# Nanobody variants against a YlbF family regulator

The target is a YlbF family regulator from Peptostreptococcaceae.

Target sequence: MSVYDTATKLASEIRSSKEYKDFVNNMKEIKSDENNEYLLREYKKTGYNLQYATMNNKKMDKKSIKKMEEIQNKIRHNEKIYNYLLAEEKFNIMMDSINKIIAQAIKEDYK

Starting nanobody, numbered sequentially along the chain: EVQLVESGGGVVQPGGSLRLSCAASGFPFHMNYMSWVRQAPGKGPEWVSSISLPGIGTLYADSVKGRFTISRDNSKNTLYLQMNSLRPEDTALYYCARDFFGGRSIYSGVSSQGTLVTVSS

Predicted structure:
Amino acid sequence: MSVYDTATKLASEIRSSKEYKDFVNNMKEIKSDENNEYLLREYKKTGYNLQYATMNNKKMDKKSIKKMEEIQNKIRHNEKIYNYLLAEEKFNIMMDSINKIIAQAIKEDYK
Amino acid sequence: EVQLVESGGGVVQPGGSLRLSCAASGFPFHMNYMSWVRQAPGKGPEWVSSISLPGIGTLYADSVKGRFTISRDNSKNTLYLQMNSLRPEDTALYYCARDFFGGRSIYSGVSSQGTLVTVSS
């Protein structure tokens, strides 16, 4: 069995996981409502912009923080968006765990 | 209106423990990743730890891994940092920050007093 056959099987198992299925299902729920899809995109975009500025040691712009606070308030009680964010987090945790297994196996040869 | 109020600091001997708290108000706490940041005398801010929306995902700076534990209680809008095996180099003003992008933020967009931790032999 080649490493590529094993990687293909891993990809299939990821797609079959509860974490992936929940993430995809929540994504479909978001896409069924243009307002939710727009708000999630704006939330993510604003967050990335603030992250980029923070990583470069720039002082956060008060207008950008206000925009983020406004978006958060709009989605404060939006269960579909919150459920999407939770499903995304659980999926990312699973993927991080898989990546750590691979990295640990390789890391021993570099240290 | 956004407020972050830290508490739980103090003076401890090396090897001691402290538990810091951060009371949050004026924003949807559950929608934010949160971070602990510290600033030692004469140095710039240093990211310490971050925690995800549900509190399952945690990240730590290498200098504190295995000694500090971040946690949160969304029903109380409160963030925590359990600090064990404290060292003199952990001496700093500790403050919490909103993390708008999911990790390693050292800026919250608000002023807070922080809570002073002094580890002295």

All structures and effects on binding here are computed, with each outcome reflecting how a structure prediction model judges the interface, and nothing is measured.

1. The nanobody replacements G57N, in CDR2, and Y107F, in CDR3, are together predicted to be deleterious. In the start, G57 grazes the target's E89 and I93, while Y107 rests on its M60. The variant has no reliable modelled pose, so contacts cannot tell us whether the added side chain or the missing hydroxyl is responsible.

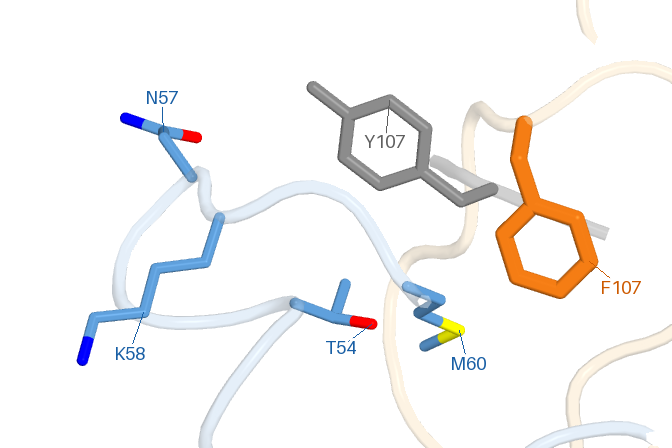
Y107F, with the old side chain in gray, the new one in orange, and target residues T54, N57, K58 and M60 in blue. The close-ups each come from a single predicted structure, whose polar contacts are dashed; the text counts only contacts that most of the models share.

2. With S52Y, in CDR2, predicted affinity is lower. The serine sits against the target's E89 and hydrogen bonds to it, but the tyrosine variant cannot be placed with confidence. A bulky ring probably does not fit where the small hydroxyl group does.

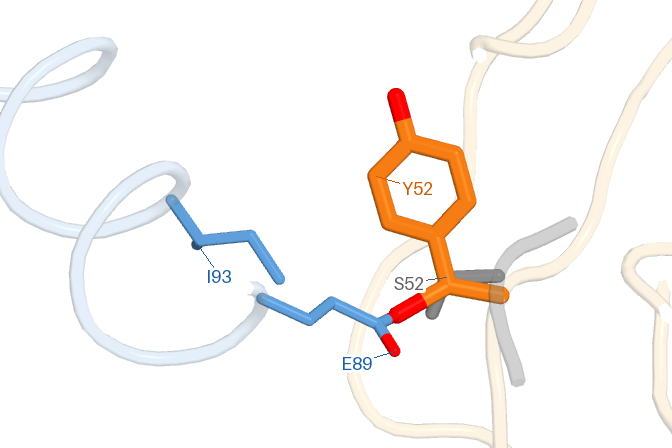
S52Y beside target residues E89 and I93.

3. M31L, in CDR1, is predicted to be beneficial and becomes the running best. Both residues make a backbone hydrogen bond to the target's Y43 and pack against its I75, but leucine trades contact with target Y82 for Q72. Its shorter, branched side chain may fit this helical surface more snugly than flexible methionine.

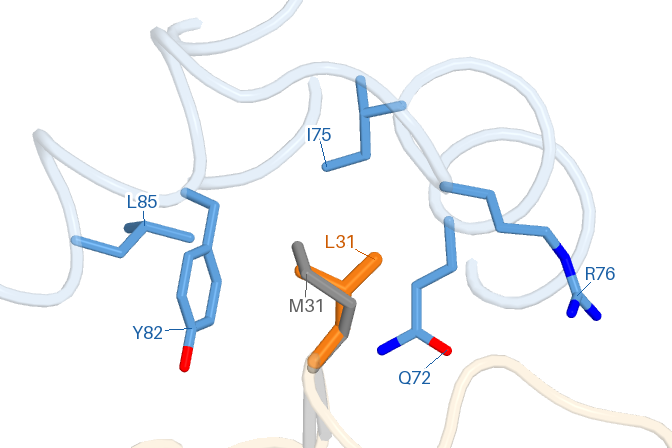
M31L among target residues Q72, I75, R76, Y82 and L85.

4. The CDR2 replacement I56A gives much lower predicted affinity. Isoleucine lies against the target's K90 and I93, whereas alanine only just reaches I93. The likely cost is lost hydrophobic packing, with nothing in this variant to compensate.

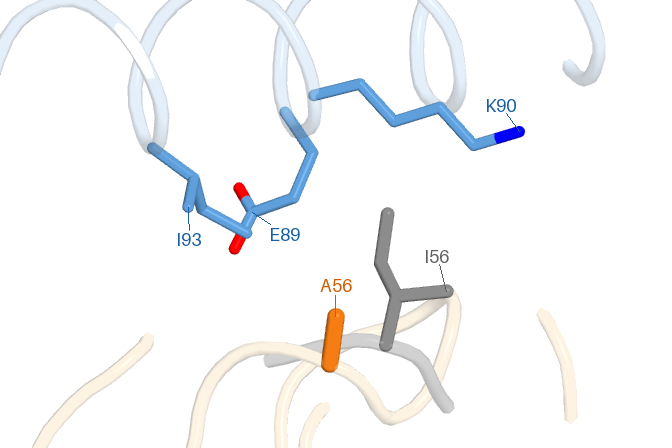
I56A with target residues E89, K90 and I93.

5. Combining P54S with I56A is predicted to be beneficial, and both join the running best. Proline packs on the target's L86 and E89, while serine hydrogen bonds to E89 through both backbone and side chain. Backbone hydrogen bonds also appear from binder L53 to target E89 and from binder L31 to target Q72. A56 still makes little contact and is unfavorable alone, so the gain points to P54S. Unlike proline, serine has a backbone NH and a hydroxyl to offer a carboxylate.

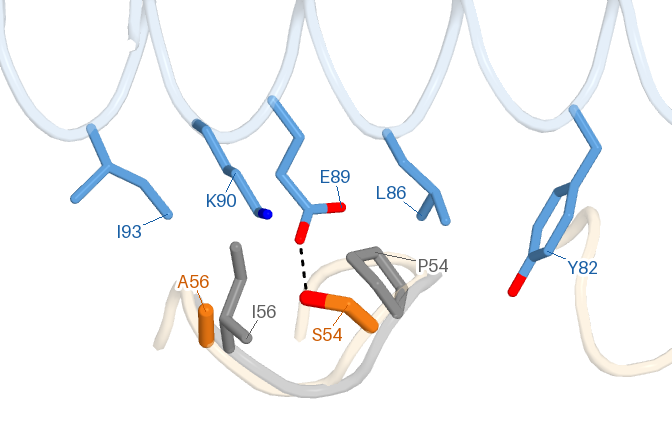
P54S and I56A facing target residues Y82, L86, E89, K90 and I93.

6. F100I, in CDR3, is predicted to be strongly deleterious. Phenylalanine covers a hydrophobic patch formed by the target's L50, I65 and M68, and the variant finds no convincing pose. Isoleucine is hydrophobic too, which suggests that the ring's reach and flat shape matter.

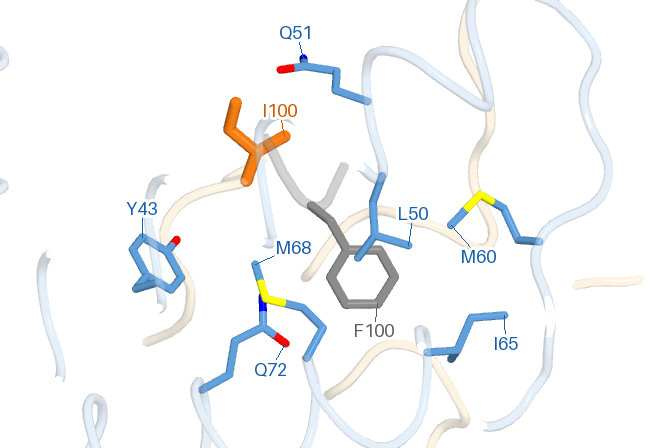
F100I and nearby target residues, including L50, M60, I65 and M68.

7. Predicted affinity is much lower when S52P is paired with S105K in CDR3. Beforehand, S52 hydrogen bonds to the target's E89 and S105 merely brushes its M60. The variant's placement is too uncertain to show new contacts. Proline cannot donate the serine's hydrogen bond and may distort the loop, though the lysine could also contribute.

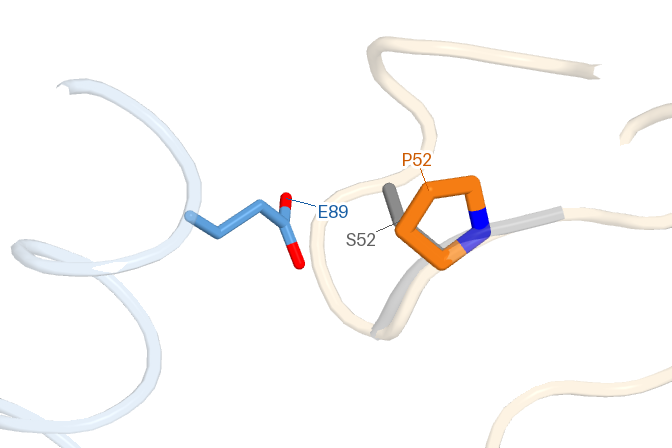
S52P near target E89, with the variant laid onto the earlier design's pose.

8. G57E and R98K together are predicted to be strongly deleterious. In the running best, G57 skims the target's I93, and R98, at the base of CDR3, forms a salt bridge with its E69. No dependable pose emerges for the variant. Lysine keeps the charge but may miss arginine's geometry, or glutamate may be hard to accommodate in place of glycine.

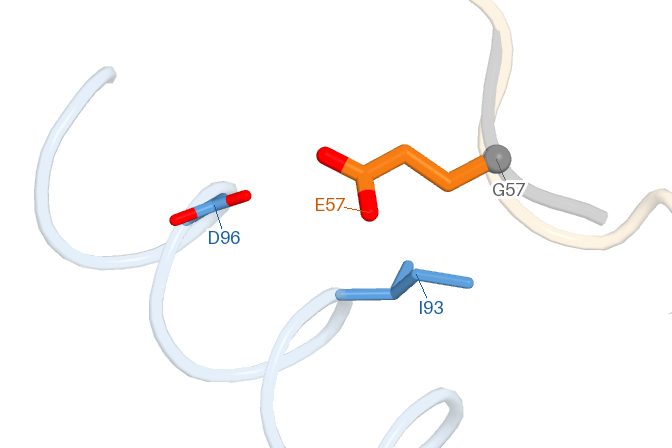
G57E superimposed on the earlier pose, with target residues I93 and D96.

9. This step combines S54H with F101N, in CDR3, and predicted affinity is lower. Histidine keeps the backbone hydrogen bond to the target's E89 and leans on its L86 and K90, but loses serine's side-chain bond. F101 lies along target K44, G47 and Q51, of which asparagine retains only G47. Either loss could account for the decline.

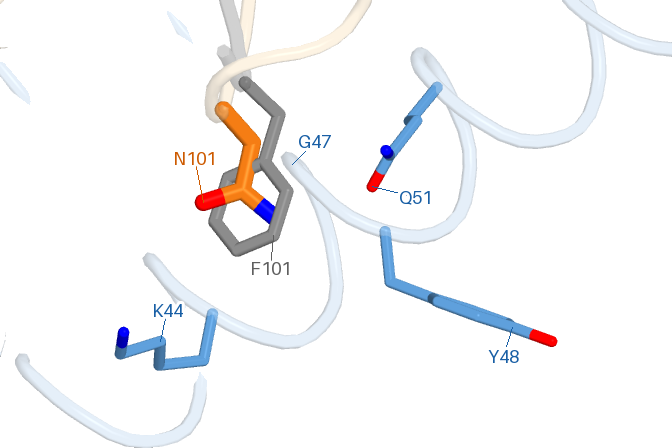
F101N alongside target residues K44, G47, Y48 and Q51.

10. P28Y, in CDR1, together with S52N is predicted to be neutral, so neither is carried forward. Tyrosine keeps proline's contacts with the target's Q72 and R76 and adds packing and a hydrogen bond with its N73. Asparagine preserves the bond to target E89. Elsewhere, binder L53 gains packing on E89 and binder F101 on target Y43 and Y48, while binder F100 loses target I65 and M68. The gains and losses may cancel.

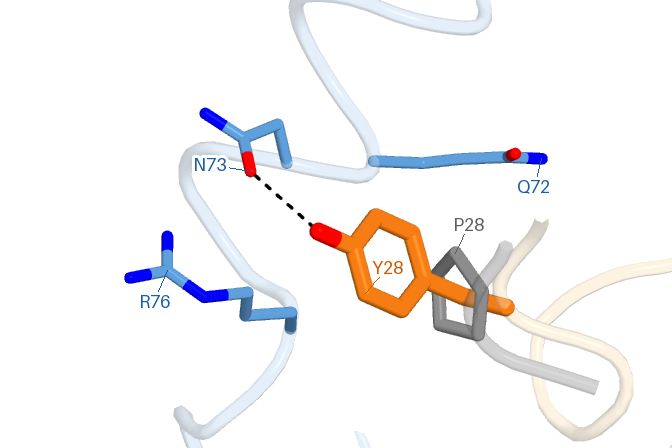
P28Y next to target residues Q72, N73 and R76.

11. The CDR1 replacements P28I and N32Y give much lower predicted affinity. P28 sits against the target's Q72 and R76, and N32 hydrogen bonds to that same Q72. Losing proline's rigidity or asparagine's compact amide could matter, but without a trustworthy pose the contacts do not settle it.

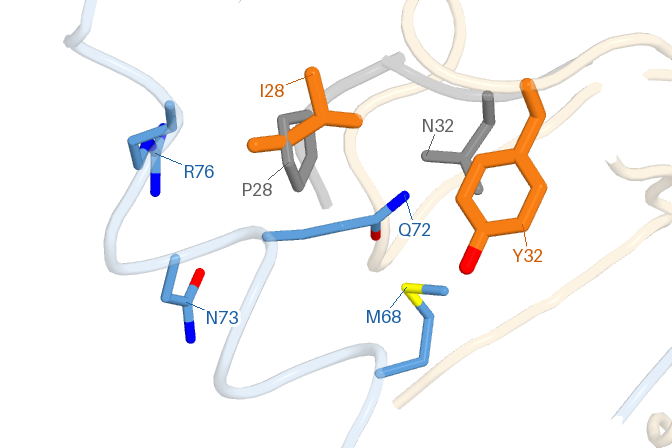
P28I and N32Y with target residues M68, Q72, N73 and R76.

12. In CDR3, F100Y plus Y107R is predicted to be strongly deleterious. The original rings meet nonpolar target residues, F100 at L50, I65 and M68, and Y107 at M60. The variant cannot be positioned reliably. A hydroxyl or a positive charge may be unwelcome on this greasy surface, although the step does not separate their effects.

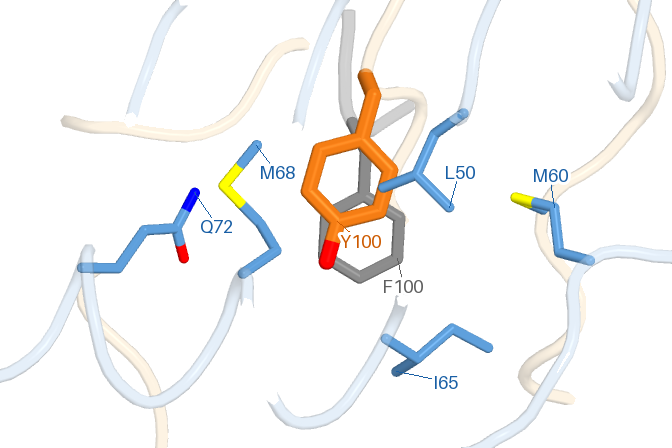
F100Y overlaid on the earlier pose, among target residues L50, M60, I65, M68 and Q72.

13. With N32Y alone, predicted affinity is much lower. Asparagine hydrogen bonds to the target's Q72, whereas tyrosine leaves the complex without a credible pose, perhaps because the ring is too large here. N32Y could therefore explain step 11 by itself, and the effect of P28I remains unknown.

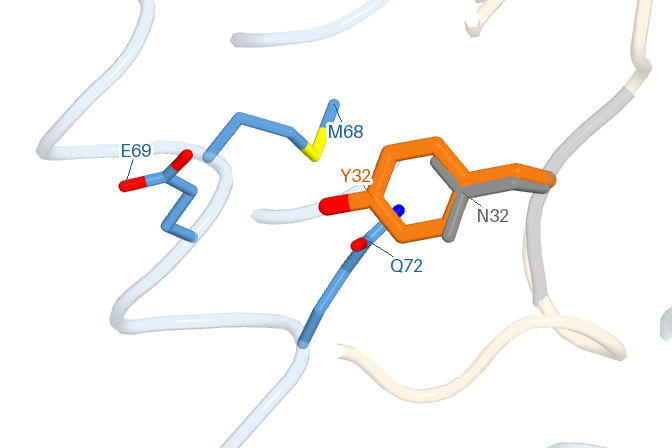
N32Y placed on the earlier pose, beside target residues M68, E69 and Q72.

14. S52D is predicted to be strongly deleterious. It puts a negative charge where serine donates a hydrogen bond to the target's E89, also negative. The new pose is uncertain, so repulsion is an inference. It does agree with step 10, where the similarly sized but uncharged asparagine keeps the bond.

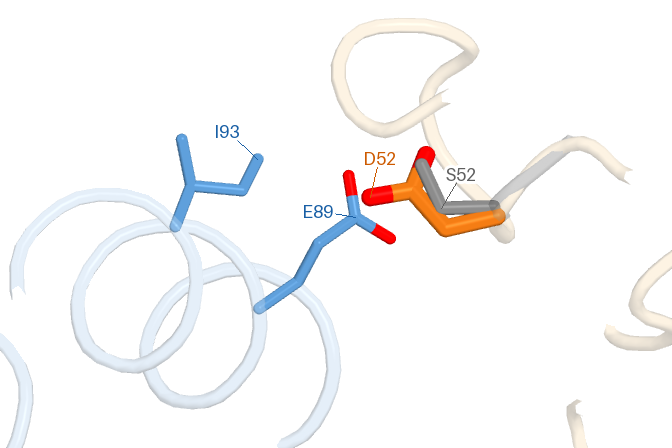
S52D laid onto the earlier pose, with target residues E89 and I93.

15. Pairing Y33N in CDR1 with L53N in CDR2 makes predicted affinity much lower. Y33 has only a glancing contact with the target's E89, while L53 packs against its L85 and bonds to E89 through the backbone. Placing a polar amide against L85 is a plausible cost, but the variant has no well-defined pose, and removing the tyrosine ring may matter too.

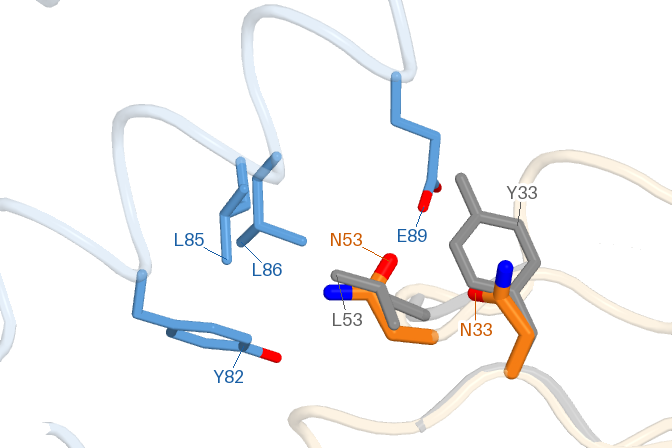
L53N and Y33N superimposed on the earlier pose, near target residues Y82, L85, L86 and E89.

16. F101H and G109D, both in CDR3, are predicted to be beneficial as a pair and enter the running best. Histidine stays against the target's G47 and Q51 but gives up its K44. Aspartate packs on target I65, which glycine hardly reaches, although it also brings a like charge close to target E69. Binder S105 gains contact with target T54, and binder Y107 with target K58. Better seating of the whole loop may outweigh the repulsion, but neither replacement can be credited alone.

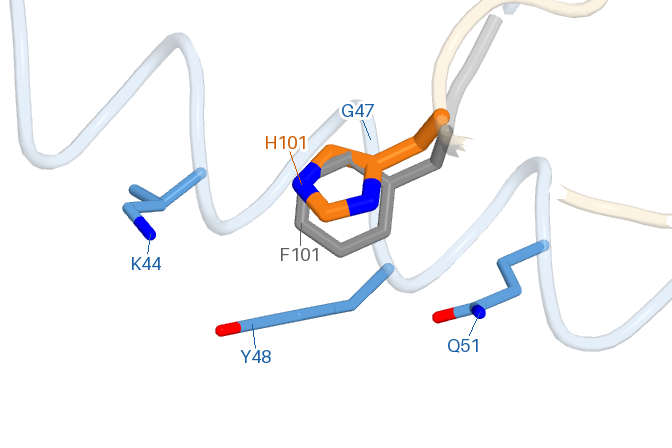
F101H against target residues K44, G47, Y48 and Q51.

17. H30I, in CDR1, with S54N is predicted to be strongly deleterious. Isoleucine still touches the target's Y82 but cannot make histidine's hydrogen bond to the backbone of target R76. N54 rests on target L86 and loses serine's bonds to E89. Binder L31 gains packing on R76 and binder Y33 a hydrogen bond to E89, apparently too little to offset the losses.

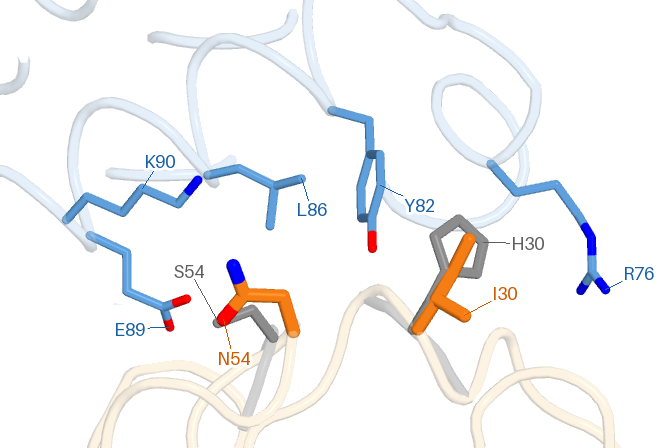
S54N and H30I with target residues R76, Y82, L86, E89 and K90.

The best design overall comes from step 16 and carries M31L, P54S, I56A, F101H and G109D. Its predicted affinity is much higher than that of the start, and its interface is modelled with moderate confidence.

Final sequence: EVQLVESGGGVVQPGGSLRLSCAASGFPFHLNYMSWVRQAPGKGPEWVSSISLSGAGTLYADSVKGRFTISRDNSKNTLYLQMNSLRPEDTALYYCARDFHGGRSIYSDVSSQGTLVTVSS

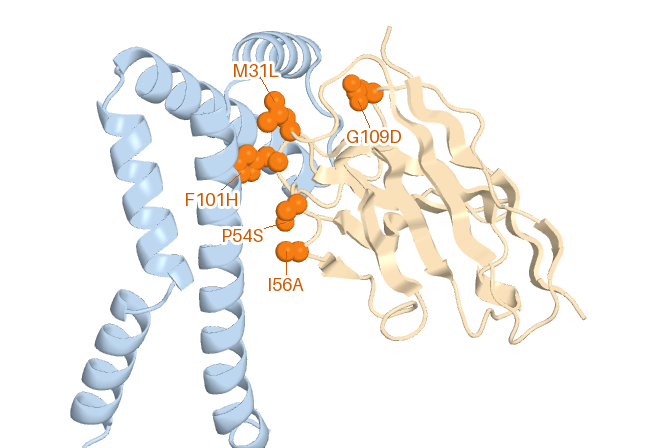
The whole final complex, with the target in pale blue, the binder in pale orange and side chains that differ from the start as orange spheres.

The predictions favor a binder that surrounds the target's E89 with compact, uncharged hydrogen bond donors: serine at 52 (or possibly asparagine), serine at 54, and the backbone at 53 and 54. Binder L53 also supplies nonpolar contact with target L85. In CDR1, they favor leucine at 31 against target Q72 and I75, with H30 bonding to the backbone of target R76 and N32 to Q72. In CDR3, the preferred design keeps phenylalanine at 100 on the hydrophobic patch around target L50 and M68, and arginine at 98 opposite target E69. It also has tyrosine at 107 along the target's N57–K59 loop, and pairs H101 with D109.

The clearest things to avoid, according to the predictions, are a large ring or negative charge at binder position 52, tyrosine at 32, isoleucine at 100, and alanine at 56 while proline remains at 54. More polar residues at 53, 100 or 107 and larger ones at 54 also look unfavorable, though that evidence comes only from paired replacements.